Researcher: The target is an antibiotic biosynthesis monooxygenase from Actinomycetes, or possibly one domain of it: MSEVRLTGQLICTDAHELAVVEEHLPDHIARTRAELGCLAFSVDQTREPLIWQVSERFADPAAFATHQERVASNERGQATAGIERRYSVDGMPATDS

The starting design is a 76-residue minibinder: FRMDLVYRDGRLDVRATGVPPARLRALRPDRPPGLLETFEARLLVPAAHMGPFGFSREVLDRAADAVMEAARRAYQ

Here is the predicted structure of the unmutated complex.
């Protein structure tokens, strides 16, 4: 049990939130896919234009944690921070941490 | 184990499944776990504490701690 997977939906409420996602997403994807522990990373718009399907795979829990820290430190403004998310994270370690 | 997380309006709802039997057994040594169980927690998380498209490490740690606390209370 080494791989960590995140799947889910990023749910915009209006055209403004959608525009913010479209503005920041290409760079976010490119940076994430460049990370050594990133096995797969996609964010694809669904048939409902406001809803995005998110899918991520990381080699181990350390790579996933590193990704979360880099995203938080590398992105100014947090323009997407308030957007609704419904995610599932599978493969988290079973340690008592 | 798996966490299902829903973030909306400064609130994070967390549901955990697949907690390993050893961890459940440690919580209630006199009652072995028979089935997968679900544990839930709710946190207040300001948007500024969220990551841009995901979560911060701090928020994920808080979510895991909250569901493990819920498990401890259920297995008292």
């Amino acid at each position: 049990m080494s791989e960590v997977r995140l799947t889910g939906q990023l749910i915009c409420t209006d055209a403004h939130e959608l525009a913010v996602v479209e503005e920041h997403l290409p760079d976010h994807i490119a940076r994430t896919r460049a990370e050594l522990g990133c096995l797969a990373f996609s964010v694809d718009q669904t048939r409902e234009p406001l809803i995005w399907q998110v899918s991520e795979r990381f080699a181990d829990p350390a790579a996933f944690a590193t990704h979360q820290e880099r995203v938080a430190s590398n992105e100014r403004g947090q323009a997407t921070a308030g957007i609704e998310r419904r995610y599932s994270v599978d493969g988290m370690p079973a340690t008592d941490s | 184990f798996r966490m299902d997380l829903v973030y909306r309006d400064g609130r994070l709802d967390v549901r955990a499944t697949g907690v390993p039997p050893a961890r459940l057994r440690a919580l209630r040594p006199d009652r072995p776990p028979g089935l997968l169980e679900t544990f839930e927690a709710r946190l207040l998380v300001p948007a500024a504490h969220m990551g841009p498209f995901g979560f911060s490490r701090e928020v994920l740690d808080r979510a895991a701690d909250a569901v493990m606390e819920a498990a401890r209370r259920a297995y008292q």

How does it sit on the target?

Modeller: All structures and binding outcomes here are computed predictions, not measurements. The binder's first strand pairs with a target strand, with F1, M3, L5 and Y7 making backbone hydrogen bonds along target R85 to M92. A binder loop tucks F53 among target L10, V21, H24, L25, H28 and T80. From the binder's helices, R23 and R57 form salt bridges with target D96 and E69, respectively.

Researcher: With that design as the parent, true or false: L5Y/P52Y would boost affinity.

Modeller: False; predicted affinity stays level, and the parent is kept. Binder Y5 makes the same strand pairing with target Y87 and contact with V89 as leucine. In the loop, Y52 gives up target V71 and a backbone hydrogen bond to T80, and lies along E75, R76, G77 and T80, apparently an even trade.

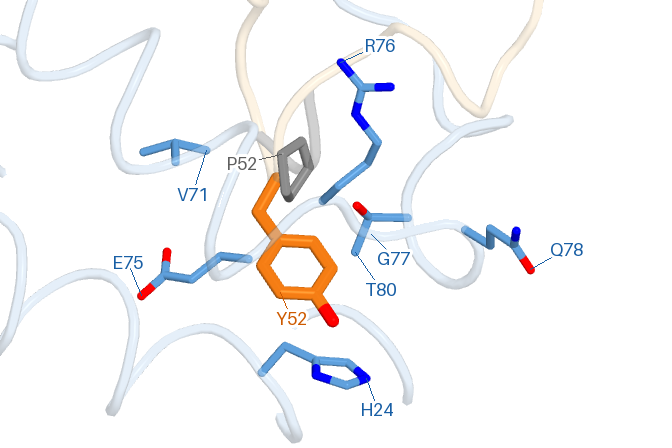
P52Y, with the old side chain gray, the new one orange, and target residues including V71, E75, R76 and T80 blue. In every panel, a dashed line is a polar contact in that particular model; some don't hold up in repeat predictions, and the text doesn't count them.

Researcher: Can L5V/S56I be regarded as beneficial for engaging the target?

Modeller: No, it is predicted to be inconsequential and is not kept. The shorter V5 stays paired but rests on target Y87 instead of V89. Loop residue 56, which only grazed target Q68, now makes a backbone hydrogen bond to it and touches A72 and R76. Losses elsewhere, including binder F1's bond to target G91, may cancel the gains.

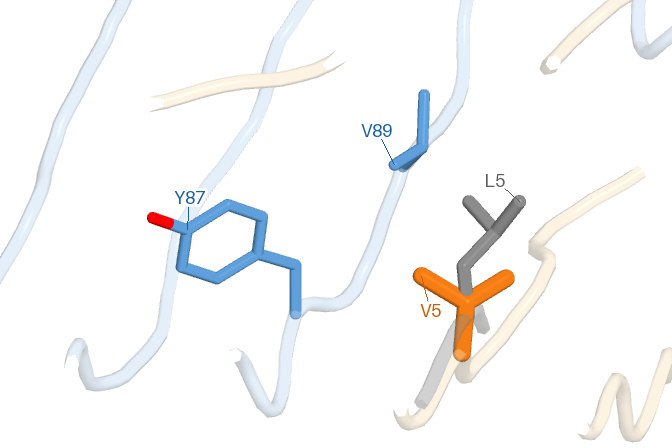
L5V beside target Y87 and V89.

Researcher: Would R8P/L60I bind less well than the parent?

Modeller: Yes, less well in the prediction, so it is dropped. In the parent, strand residue R8 touches target E84, and L60 in the second helix meets target F64 and Q68. The variant cannot be placed reliably, so its contacts offer no explanation. Proline can disrupt a strand and isoleucine suits helices less than leucine, so either could contribute.

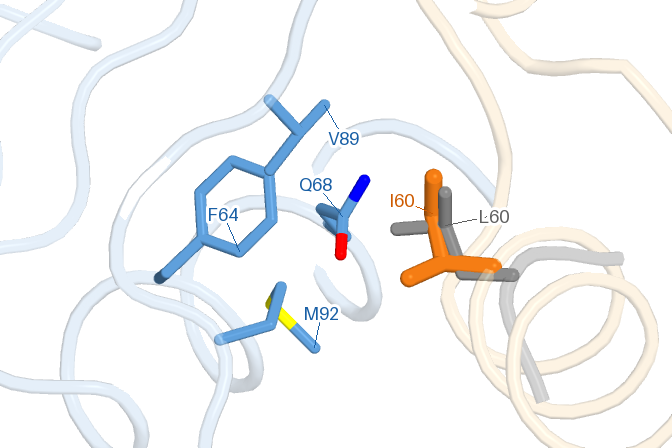
L60I with target F64, Q68, V89 and M92.

Researcher: Give a verdict on M3L: tighter, looser or the same?

Modeller: The same, as modelled, and the parent stays. Both hydrophobic side chains lie against target M92 while the strand backbone bonds to V89.

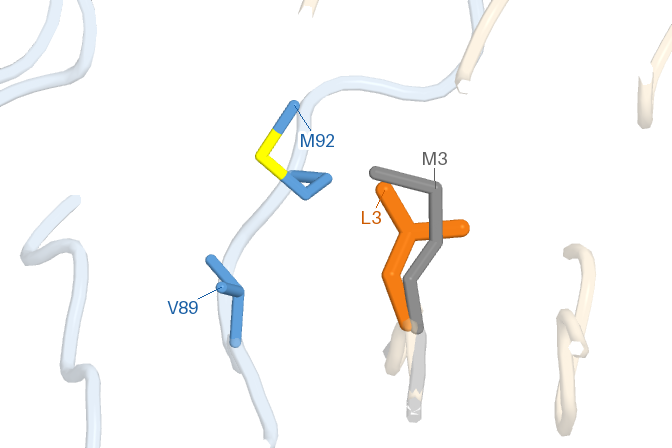
M3L beside target V89 and M92.

Researcher: True or false: Y7R/R23G would raise affinity.

Modeller: False; computed affinity goes down, and neither is kept. Binder R7 stays paired with target R85 and adds a hydrogen bond to the A81 backbone. But glycine in the first helix gives up target A94 and the D96 salt bridge, and binder F1 and R2 lose their hydrogen bonds to the target strand. That end of the interface may loosen, though neither substitution is tested alone.

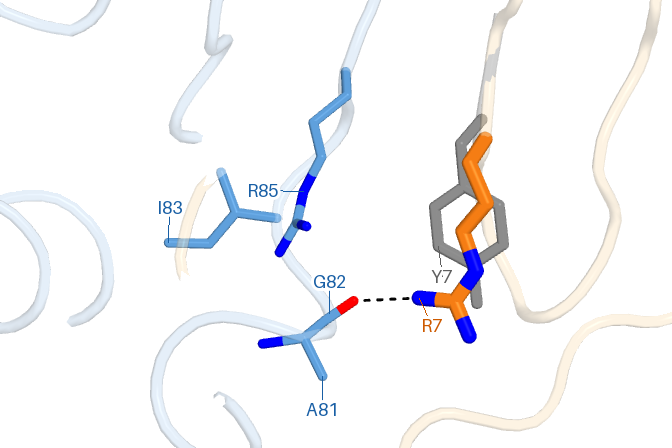
Y7R with target A81, G82, I83 and R85.

Researcher: Can R57K/A64R, both in the second helix, be considered beneficial?

Modeller: Yes, it is predicted to help binding and becomes the parent. Binder K57 loses the salt bridge to target E69 and rests on A65 and Q68. Where alanine had no lasting contact, binder R64 reaches target A94 and T95 and pairs with the acidic D96, while binder R23 stops resting on D96. The added reach is a plausible cause, but this step cannot separate the two substitutions.

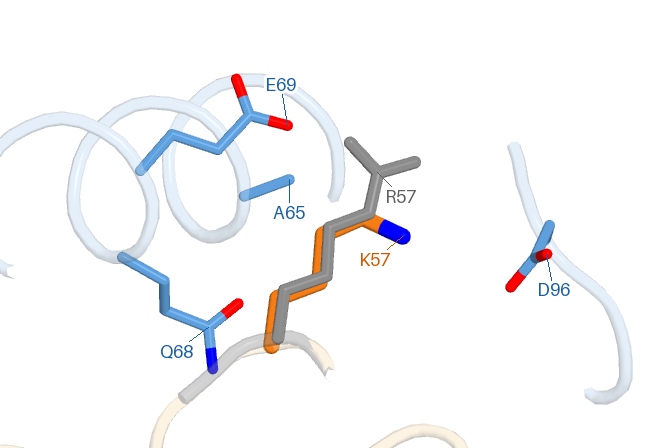
R57K with target residues including A65, Q68 and E69.

Researcher: Would Y7W/L44P bind less well than this new parent?

Modeller: No, it is expected to bind about as well, and the parent stands. Binder W7 retains the backbone bond to target R85 and contact with G82, adding I83 to no evident benefit. Position 44, in the binder's third strand, makes no stable target contact with either residue.

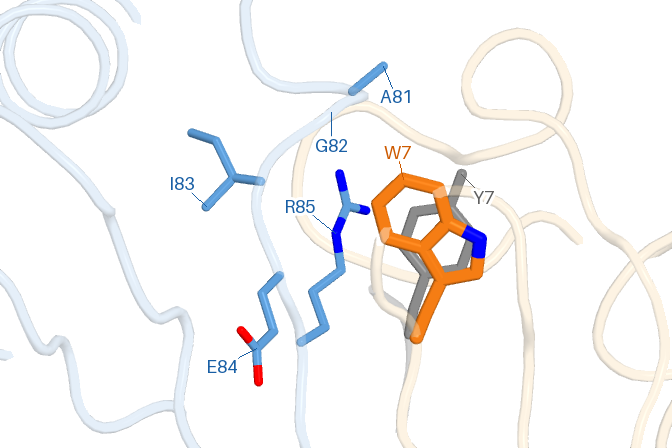
Y7W alongside target A81 through R85.

Researcher: What is the verdict on F1M: tighter, looser or the same?

Modeller: Tighter, by prediction, so M1 is carried forward. At the tip of the strand it keeps the backbone bonds to target G91 and M92, but touches just A94 where phenylalanine covered M92, P93 and A94. Elsewhere, binder F55 gains target R85 and binder M3 loses target M92. A flexible chain may fit more easily than a ring, though the contacts alone do not explain the gain.

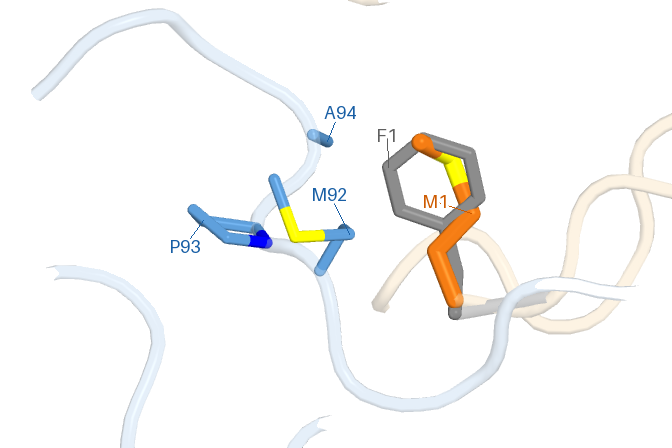
F1M near target M92, P93 and A94.

Researcher: True or false: F53T would boost affinity.

Modeller: False; predicted affinity falls, and F53 stays. Threonine preserves the loop's backbone bond to target Y87 and hydrogen-bonds to H28, but loses L10, V21, H24, L25 and T80. A small polar side chain probably cannot fill the largely hydrophobic pocket that the ring occupies.

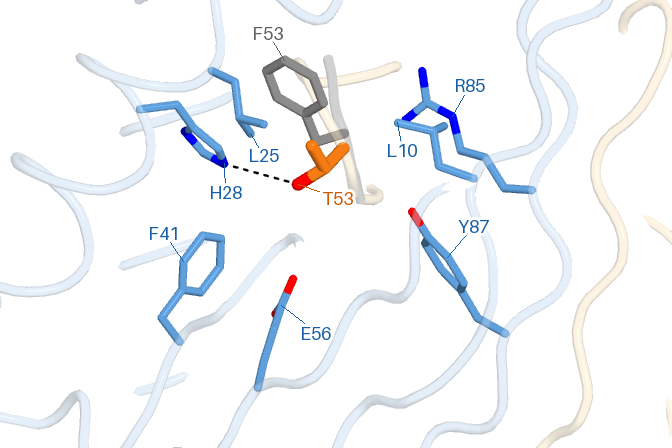
F53T with target residues including L10, L25, H28 and Y87.

Researcher: Is M1Y/R2F beneficial for engaging the target?

Modeller: No, it is predicted to be strongly detrimental and is discarded. Binder Y1 keeps its backbone bonds but shifts from target A94 to M92 and P93. F2 still touches target D90, but loses the S88 hydrogen bond and offers that acid no positive charge. Binder R64 and M68 also lose target A94. Either new ring could be responsible.

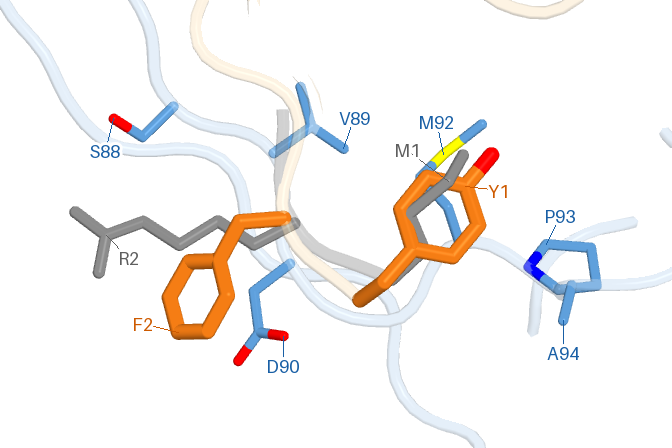
M1Y/R2F with target residues including S88, D90, M92 and P93.

Researcher: Would R64H bind less well than the parent?

Modeller: No, about as well in the model, and R64 remains. Histidine still reaches target A94 and T95 from the helix, exchanging the D96 salt bridge for a hydrogen bond to the T95 backbone. This suggests that the salt bridge is replaceable when other contacts with that loop persist.

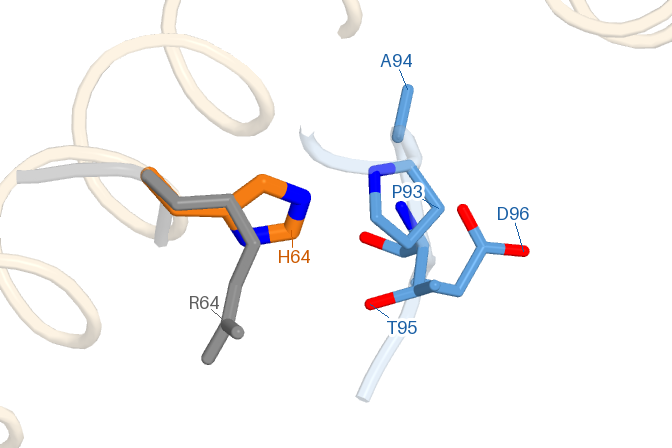
R64H beside target P93, A94, T95 and D96.

Researcher: Tighter, looser or the same for D4W/L5W?

Modeller: Far looser, as computed, so the parent is unchanged. Binder W4 merely rests on target S88, where aspartate made a hydrogen bond. W5 keeps its pairing with target Y87 and contact with V89, and also reaches F64. The lost polar bond or the bulk of neighbouring tryptophans on the paired strand may outweigh that extra contact.

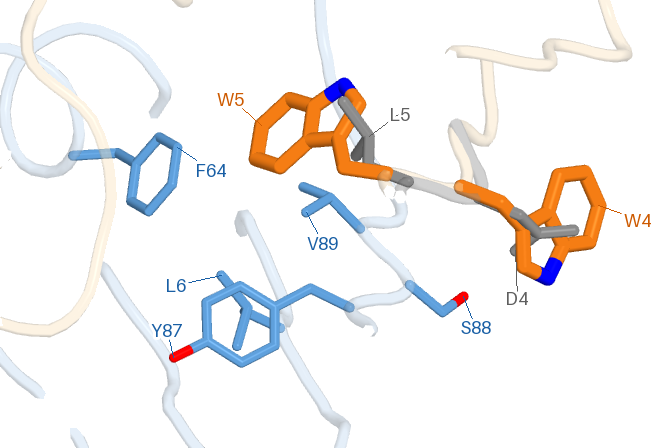
D4W/L5W with target L6, F64, Y87, S88 and V89.

Researcher: True or false: A48Q would increase affinity.

Modeller: False; modelled affinity stays level, and alanine is retained. Neither side chain at this loop position engages the target consistently, which probably explains the indifference.

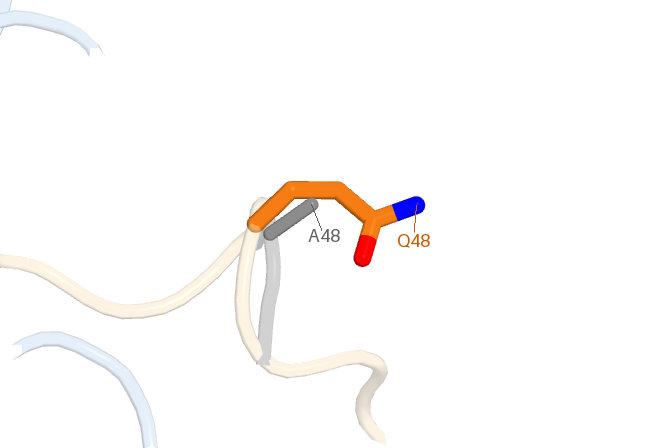
A48Q, with no target residue near enough to be drawn.

Researcher: Can M3L/R23E be regarded as beneficial?

Modeller: Yes, predicted binding improves, and this becomes the parent. Binder L3 keeps the backbone bond to target V89 and restores contact with M92. In the first helix, residue 23 moves from target T95 to A94. Binder P20 also gains A94, and K57 gains target E69. M3L alone was neutral in an earlier step, so the benefit may come from E23, from the pair, or from leucine in its changed surroundings.

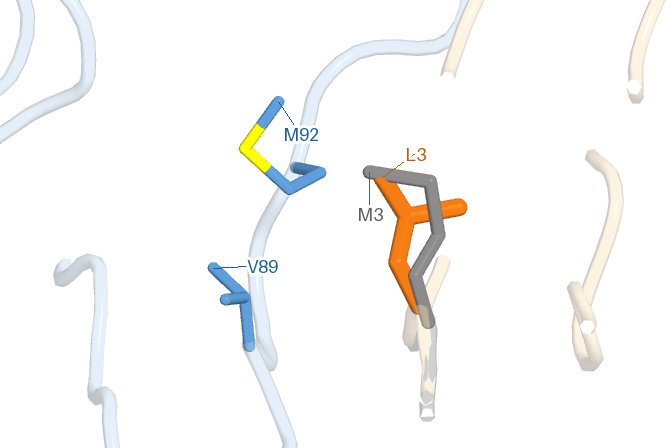
M3L with target V89 and M92.

Researcher: Would R2M/F55R bind less well than that parent?

Modeller: Yes, far less well by prediction, and it is set aside. Binder M2 rests on target D90, which arginine only brushed in this parent. In the loop, F55 lay against target R85 and Y87, whereas R55 reaches L6, F64 and Y87, with a salt bridge to E56 and a hydrogen bond to Q68. Burying a charge among hydrophobic residues may cost more than those bonds repay, but losing R2 could matter too.

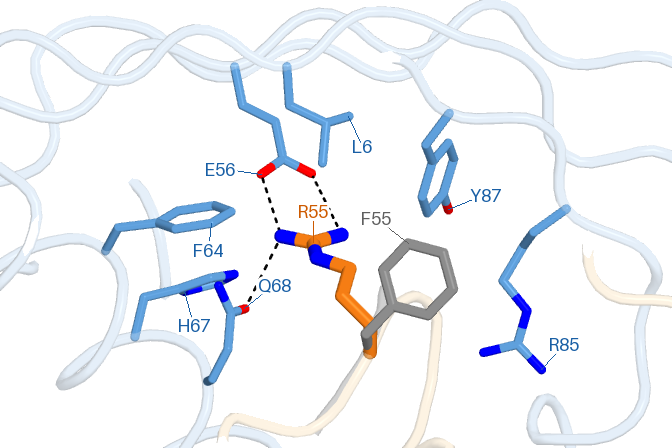
F55R among target residues including L6, E56, F64, Q68 and Y87.

Researcher: Give a verdict on A47R: tighter, looser or the same?

Modeller: The same in the prediction, so it is not adopted. Alanine in this binder loop skims target A81 and G82. Arginine settles against G82 but finds no partner for its charge, which may be why little changes.

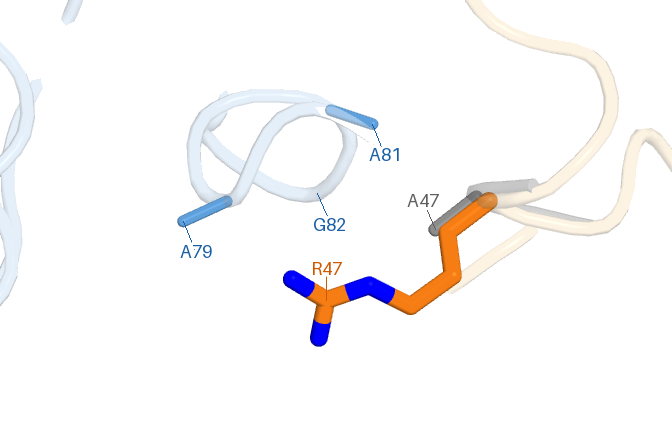
A47R near target A79, A81 and G82.

Researcher: Which design comes out best overall?

Modeller: The one carrying F1M/M3L/R23E/R57K/A64R, which has a confidently modelled interface and is predicted to bind far better than the start: MRLDLVYRDGRLDVRATGVPPAELRALRPDRPPGLLETFEARLLVPAAHMGPFGFSKEVLDRARDAVMEAARRAYQ

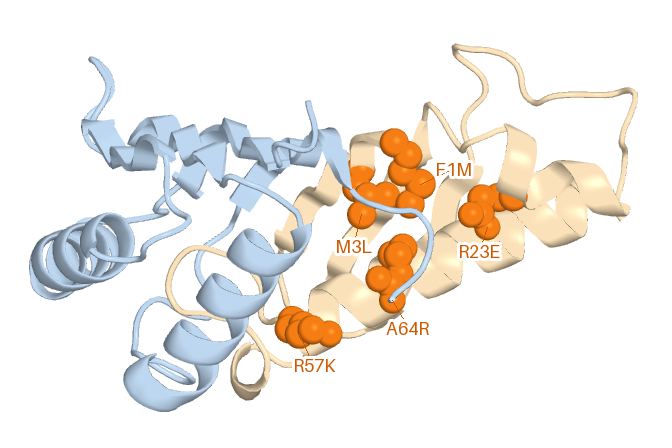
The whole final complex, with the target pale blue, the binder pale orange, and side chains that differ from the start as orange spheres.

Researcher: What does this target want from a binder?

Modeller: The predictions favor a strand that pairs with target R85 to M92 through the backbones of binder positions 1, 3, 5 and 7. Methionine is preferred to phenylalanine at 1, leucine or methionine suits 3, and 5 and 7 appear to accept more than one hydrophobic or aromatic side chain. Polar R2 and D4 seem worth keeping, although each was replaced only alongside another substitution.

In the binder's loop, they favor a large hydrophobic ring at 53 for the pocket around target L10, L25 and H28, and probably phenylalanine at 55. From the helices, the best design brings E23 to target A94, K57 to A65, Q68 and E69, and L60 to F64. Either arginine or histidine at binder 64 reaches target A94 and T95.

The clearest thing to avoid is a small polar residue at 53. With less certainty, because the substitutions came in pairs, the predictions also argue against proline or adjacent new bulky rings in the pairing strand, arginine at 7 or 55, glycine at 23 and isoleucine at 60.